# Mutations in a minibinder against an archaeal NUDIX hydrolase

The target is a NUDIX hydrolase from Archaea.

Target sequence: MNLMWTYVIAFTEDLSSFVMVRSRKRGGWEMPGGGGLEGETPLQTSRREFREETGYELITREEWSTPLEDGIVHFGLIGSGDPSRRSMREIEEVGIFDELPRPLAFPREEYAPLLELGRRLLS

Starting binder sequence: PRFSDKALLAILLFLEILKAEPKMEMKEIVKIVDKAQAKGPDFAEEFLKGLMNPKVAKEKLEEVRNA

All structures and binding outcomes here are predictions from a modeled interface, not measurements.

## L8K and F14Q

Modeling suggests that, with L8K and F14Q in its first helix, the binder gains affinity for the target. F14 lies against target T66 and L117, whereas Q14 keeps the L117 contact and hydrogen bonds to T66, whose hydroxyl suits an amide partner. L8 rests on target E110, while K8 only grazes E109 and E110. Some packing by binder F3, A7 and M26 is lost. The new hydrogen bond may help, but neither mutation is tested alone. This candidate becomes the parent sequence.

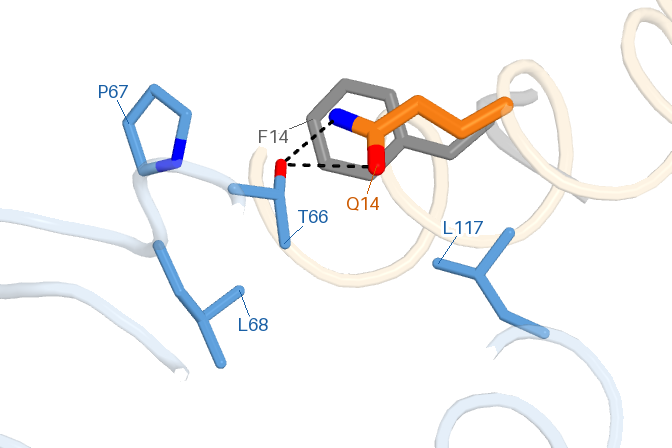
F14Q, with the old side chain in gray, the new one in orange, and target T66, P67, L68 and L117 in blue. Here and below, any dashes link polar atoms that lie close in one sampled model; some don't hold up in repeat predictions, and the text doesn't count them.

## L18E

The L18E candidate is predicted to be a weaker binder than the parent sequence. In the first helix, L18 packs against target R120 and L121. E18 forms a salt bridge with R120 and touches L117 but leaves L121, while binder K19 gains a salt bridge to target E116. The charge pairs apparently fail to make up for the leucine's nonpolar packing, and L18 stays.

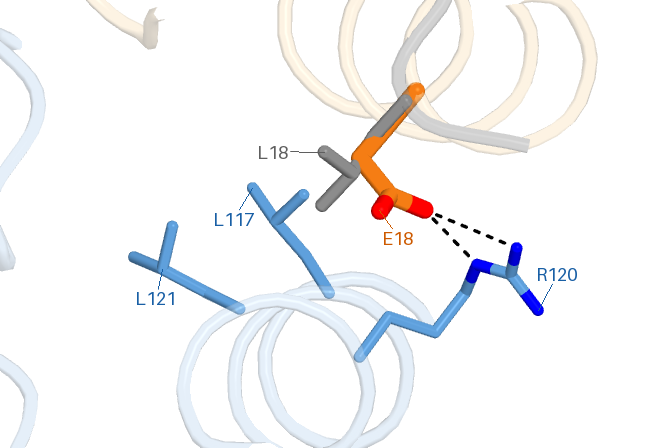
L18E beside target L117, R120 and L121.

## K8Y and Q14T

Grafting K8Y and Q14T onto the parent sequence loosens its predicted grip on the target. Y8 settles against target E109. T14 still touches target L117 but lacks the hydrogen bond to T66, perhaps because threonine is too short. That loss could explain the result, though the tyrosine may also contribute. Neither mutation is kept.

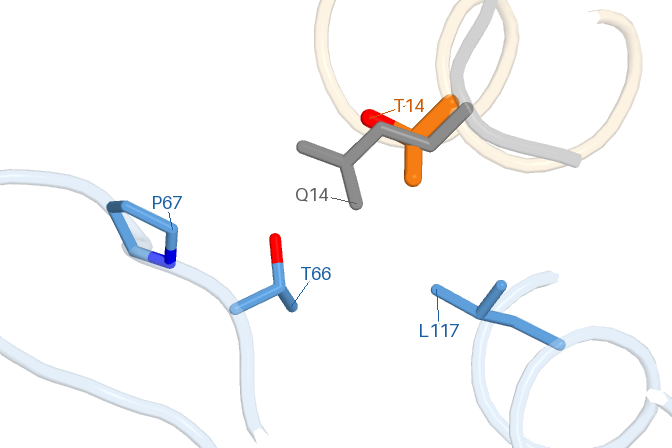
Q14T with target T66, P67 and L117.

## S4N

Under S4N, computed binding is essentially unaffected. S4, in the binder's N-terminal loop, hydrogen bonds to target E69 through both backbone and side chain. Asparagine preserves these bonds and adds some packing on E69, so either small polar residue seems to serve. The parent sequence retains serine.

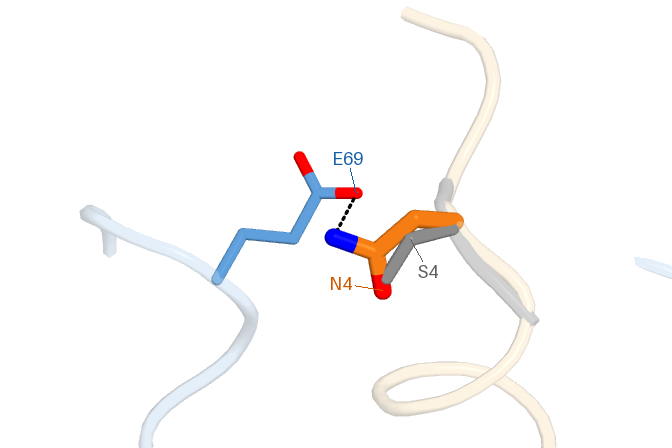
S4N next to target E69.

## I11S and M26Q

With I11S and M26Q, modeling suggests that the binder loses a great deal of affinity. I11, in the first helix, sits on a hydrophobic patch formed by target L68, P113 and L114, of which serine reaches only L114. In the second helix, Q26 keeps methionine's contact with target L121 and adds a hydrogen bond to T66. Binder S4 also loses its backbone bond to target E69. A small polar residue on the hydrophobic patch is a likely cause, although the mutations are not separated. Both are discarded.

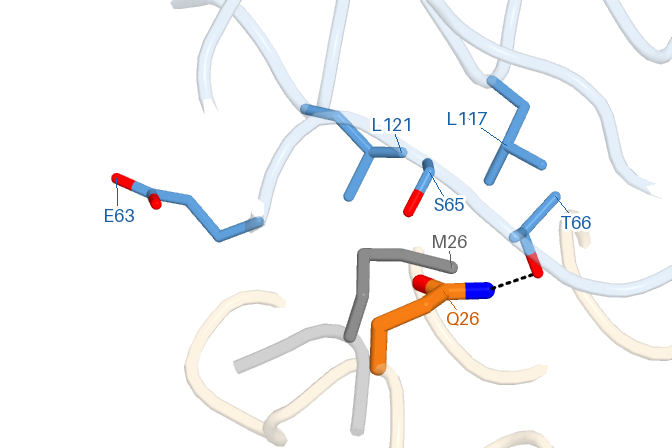
M26Q among target E63, S65, T66, L117 and L121.

## L15F and V30L

The candidate carrying L15F and V30L is expected to bind more weakly than the parent sequence. In the first helix, F15 keeps leucine's contacts with target E116 and L117 and extends to R120. In the second, L30 rests on target P67 as valine does. The contacts do not explain the decline, and neither larger side chain is carried forward.

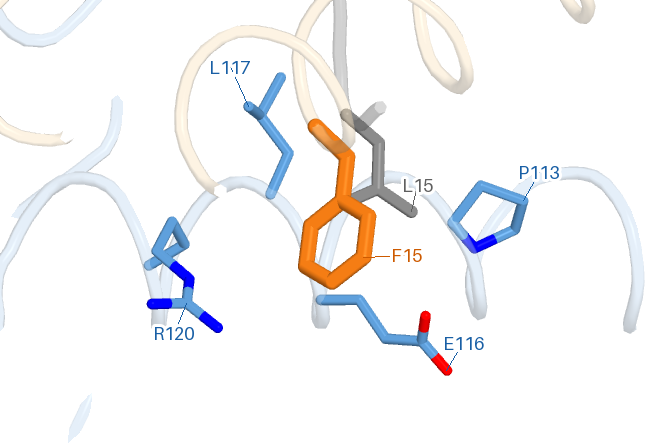
L15F with target P113, E116, L117 and R120.

## L18P

Introducing L18P greatly loosens the binder's modeled grip. Proline still touches target R120 but loses L121, as glutamate does at this position. It also lacks the backbone amide hydrogen that a helix relies on, so strain in the first helix may add to the lost packing. Leucine is retained.

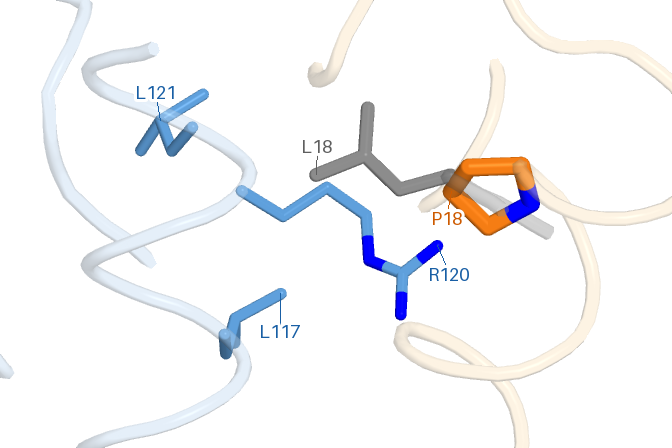
L18P near target L117, R120 and L121.

## F3N

Under F3N, predicted binding stays about the same. F3 reaches from the N-terminal loop to target W5, Y7, L68 and E110. Asparagine gives up the aromatic neighbors W5 and Y7 but keeps the other contacts, including the backbone hydrogen bond to E110. The ring therefore appears dispensable, though the parent sequence keeps it.

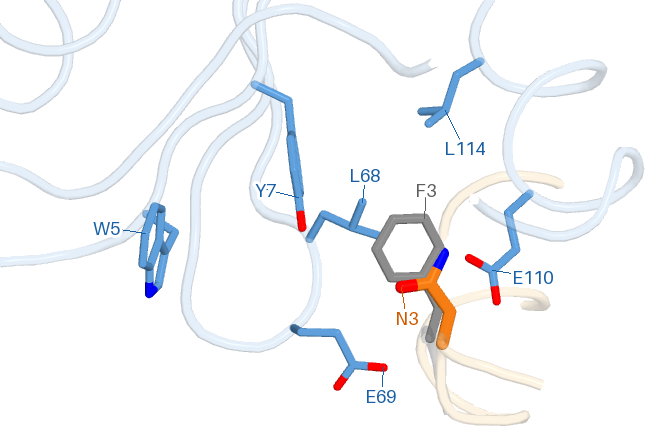
F3N with target residues including W5, Y7, L68 and E110.

## K8I and Q14K

Modeling indicates that the binder retains its affinity with K8I and Q14K. I8, like lysine, only brushes target E109 and E110. K14 maintains the hydrogen bond to target T66 and the contact with L117, and adds a bond to the P67 backbone. This fits the idea that position 14 suits a long polar side chain able to reach T66. With no clear gain, the pair is not adopted.

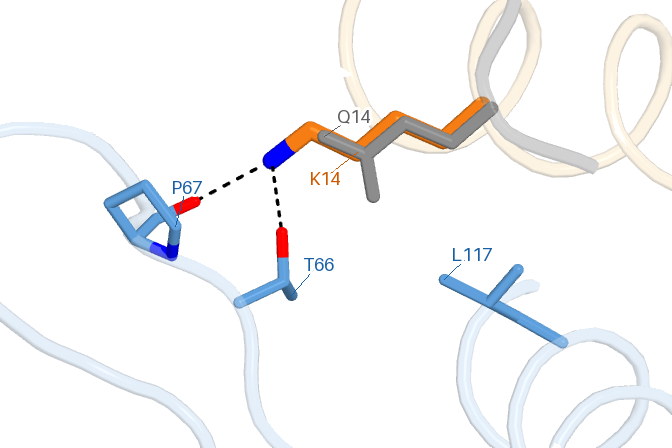
Q14K beside target T66, P67 and L117.

## I11F

The I11F candidate is a weaker predicted binder than the parent sequence. Phenylalanine keeps target L68 and L114 but trades P113 for T66. Hydrophobicity alone seems insufficient here, and the broad ring may fit the patch less well than a compact branched side chain. I11 remains.

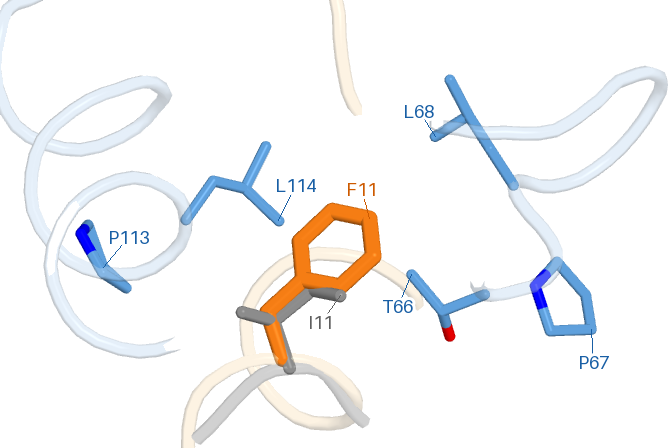
I11F among target T66, P67, L68, P113 and L114.

## F3Q

Placing F3Q in the parent sequence leaves its computed grip about unchanged. Glutamine loses target W5 and Y7, stays against L68 and E110, and keeps the backbone hydrogen bond to E110. Its side chain also bonds to the E110 backbone. An uncharged amide again seems an adequate substitute for the ring, but the mutation is not taken up.

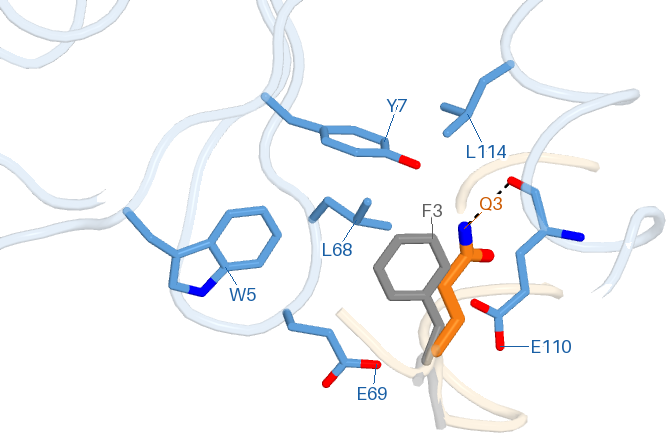
F3Q with target residues including W5, Y7, L68 and E110.

## S4F

Under S4F, predicted binding is far worse. Serine's hydrogen bonds to target E69 disappear, and phenylalanine finds no stable contact. Neighboring binder F3 also loses its packing on target Y7 and L68 and its backbone bond to E110. Since asparagine keeps the E69 bonds and is tolerated, these bonds probably hold the loop in place. S4 is kept.

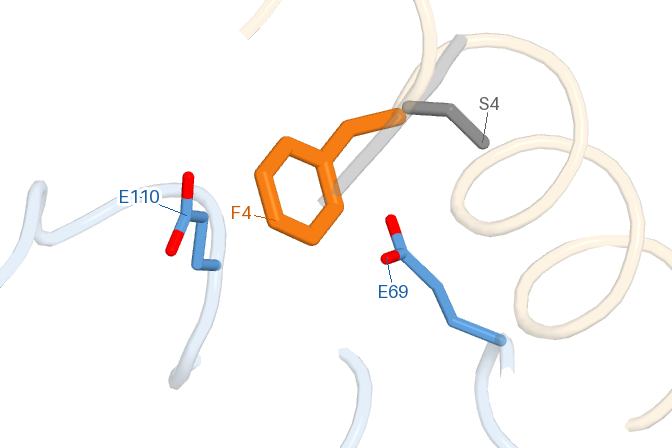
S4F near target E69 and E110.

## R2L and V30A

Modeling suggests that, with R2L and V30A, the binder keeps roughly the same affinity. R2, in the N-terminal loop, only skims target E110, whereas L2 lies against Y7, F106, E110 and Y111 and bonds to E110 through its backbone. A30 still touches target P67, and binder K8 gains a salt bridge to target E110. The added contacts bring no net benefit, though opposing effects of the two mutations cannot be excluded. Neither is retained.

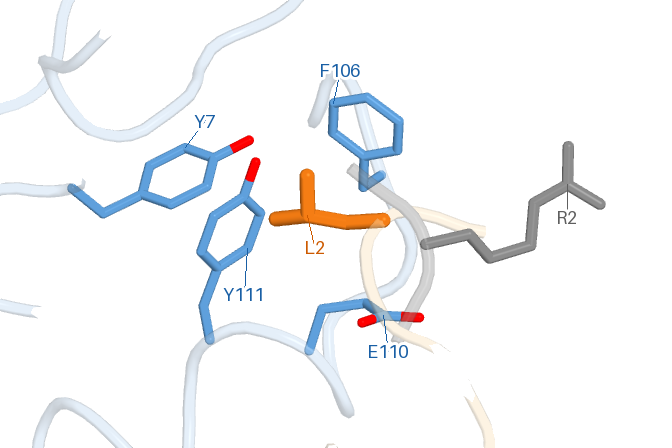
R2L with target Y7, F106, E110 and Y111.

## F3K

The F3K candidate is computed to bind more weakly than the parent sequence. Lysine loses target W5 and Y7, keeps L68 and E110, and forms a salt bridge with E110. It also bonds to the E110 backbone, but the hydrogen bond from the binder's own backbone is gone. The tolerated asparagine and glutamine both keep that bond, so a shifted loop or the cost of a charge beside L68 may be responsible. F3 stays.

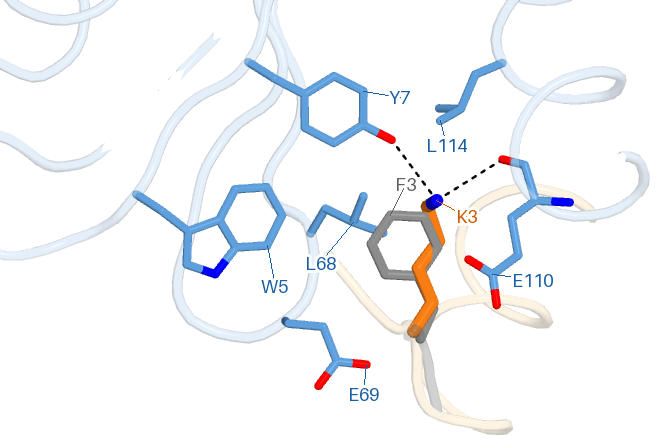
F3K with target residues including W5, Y7, L68 and E110.

## L15I

Grafting L15I onto the parent sequence improves its predicted grip on the target. Isoleucine keeps leucine's contacts with target E116 and L117 and adds P113, while binder I11 now also reaches target L117. Binder L12 leaves target P113, and binder F3 loses its backbone bond to target E110, so that bond is evidently not essential. Because the two side chains are isomers, the gain probably reflects a better fit in shape. This candidate becomes the parent sequence.

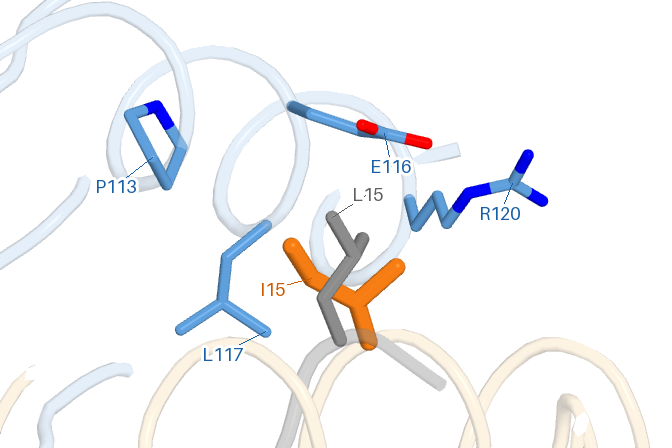
L15I beside target P113, E116, L117 and R120.

## P1Y

Under P1Y, modeled binding is much like that of the new parent sequence. The N-terminal proline has no persistent target contact, and tyrosine only grazes target F106 and E110. Binder R2 picks up target P107, and the F3 backbone bond to target E110 returns. The terminus seems too loosely engaged for the ring to matter, and P1 is kept.

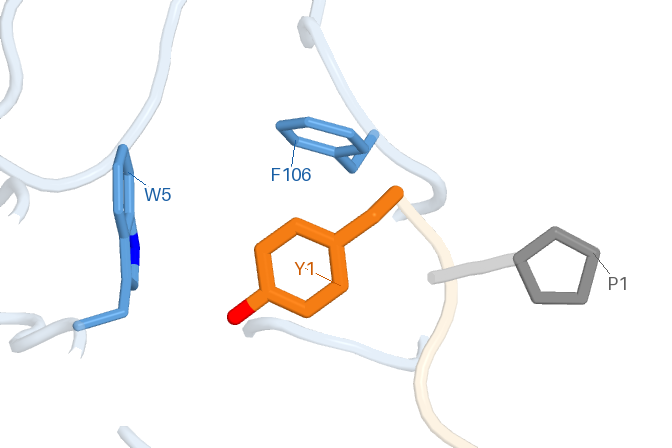
P1Y near target W5 and F106, with the old binder laid onto the new pose.

## I11V

Modeling suggests that the binder retains its affinity with I11V. The shorter valine holds target P113 and L114 but no longer reaches L68 or L117, while binder M26 gains a contact with target L117. Unlike serine and phenylalanine, valine preserves both the branched aliphatic shape and the P113 contact, which may be what this position needs. The parent sequence keeps isoleucine.

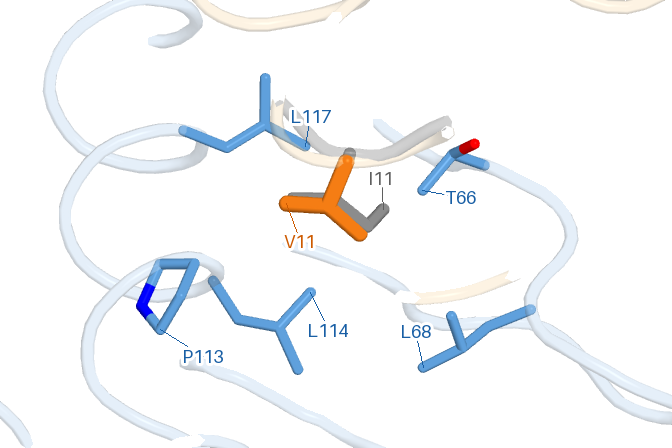
I11V among target T66, L68, P113, L114 and L117.

## R2S

The R2S candidate is about equal to the parent sequence in predicted binding. In the current parent, R2 hydrogen bonds to target Y7, lies against Y7 and F106, and forms a salt bridge with E110. Serine replaces all this with a hydrogen bond to E110, and binder F3 regains its backbone bond to that residue. The loop may compensate for the lost contacts. The mutation is not adopted.

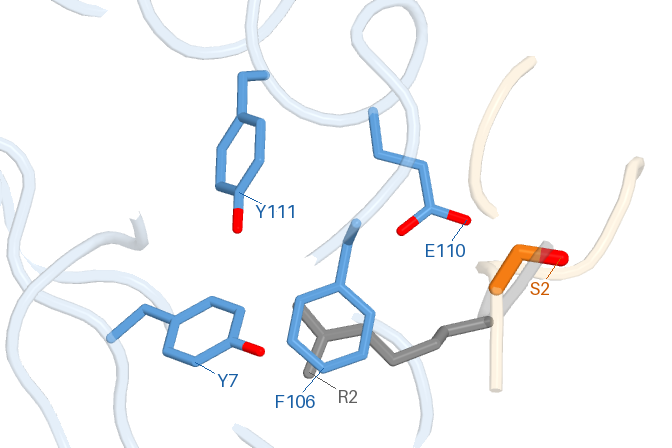
R2S with target Y7, F106, E110 and Y111.

## R2H

Introducing R2H leaves the binder's expected grip essentially unchanged. Histidine gives up arginine's interactions and makes only a glancing contact with target E110. Binder P1 meets target F106, and the F3 backbone bond to target E110 again returns. The arginine's contacts thus appear replaceable, though it remains in the parent sequence.

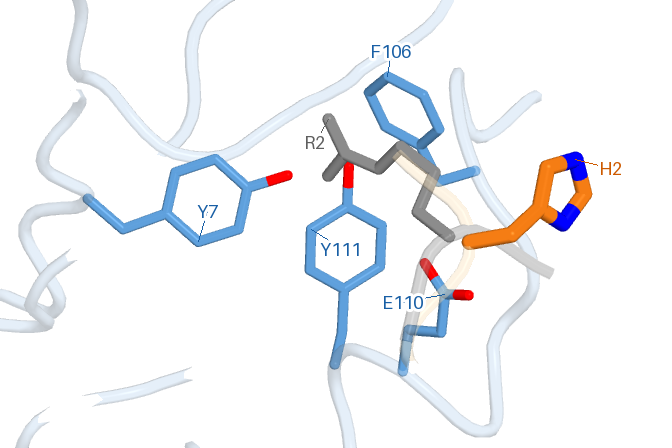
R2H beside target Y7, F106, E110 and Y111.

## L8K, F14Q and L15I together

The best design overall carries L8K, F14Q and L15I. It is predicted to bind far better than the starting design, and its interface is modeled with confidence.

Final binder sequence: PRFSDKAKLAILLQIEILKAEPKMEMKEIVKIVDKAQAKGPDFAEEFLKGLMNPKVAKEKLEEVRNA

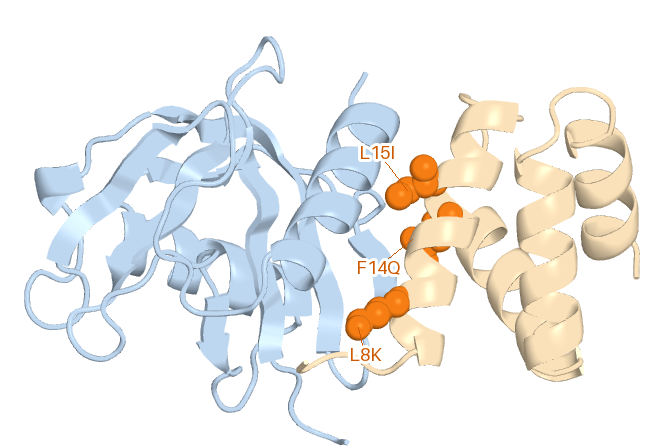
The final complex, with the target in pale blue, the binder in pale orange, and side chains that differ from the start as orange spheres.

## What the predictions favor against this target

The predictions favor aliphatic side chains along the binder's first helix, matched in shape to target L68, P113, L114, L117 and L121. These are isoleucine or valine at binder position 11, isoleucine at 15 and leucine at 18. They also favor a small hydrogen-bonding residue, serine or asparagine, at position 4 facing target E69. A long polar residue at 14, glutamine or lysine, appears to suit target T66, although it is only ever changed together with position 8.

Binder positions 1 and 2 tolerate the substitutions tried, and position 3 accepts phenylalanine or a neutral amide. The predictions argue strongly against phenylalanine at 4 and proline at 18, and also against lysine at 3, phenylalanine at 11 and glutamate at 18. Serine at 11, threonine at 14 and phenylalanine at 15 are suspect, though each appears only in a double mutant. Added salt bridges or bulk do not reliably improve predicted binding, so close nonpolar fit and the hydrogen bonds to target E69 and T66 take priority.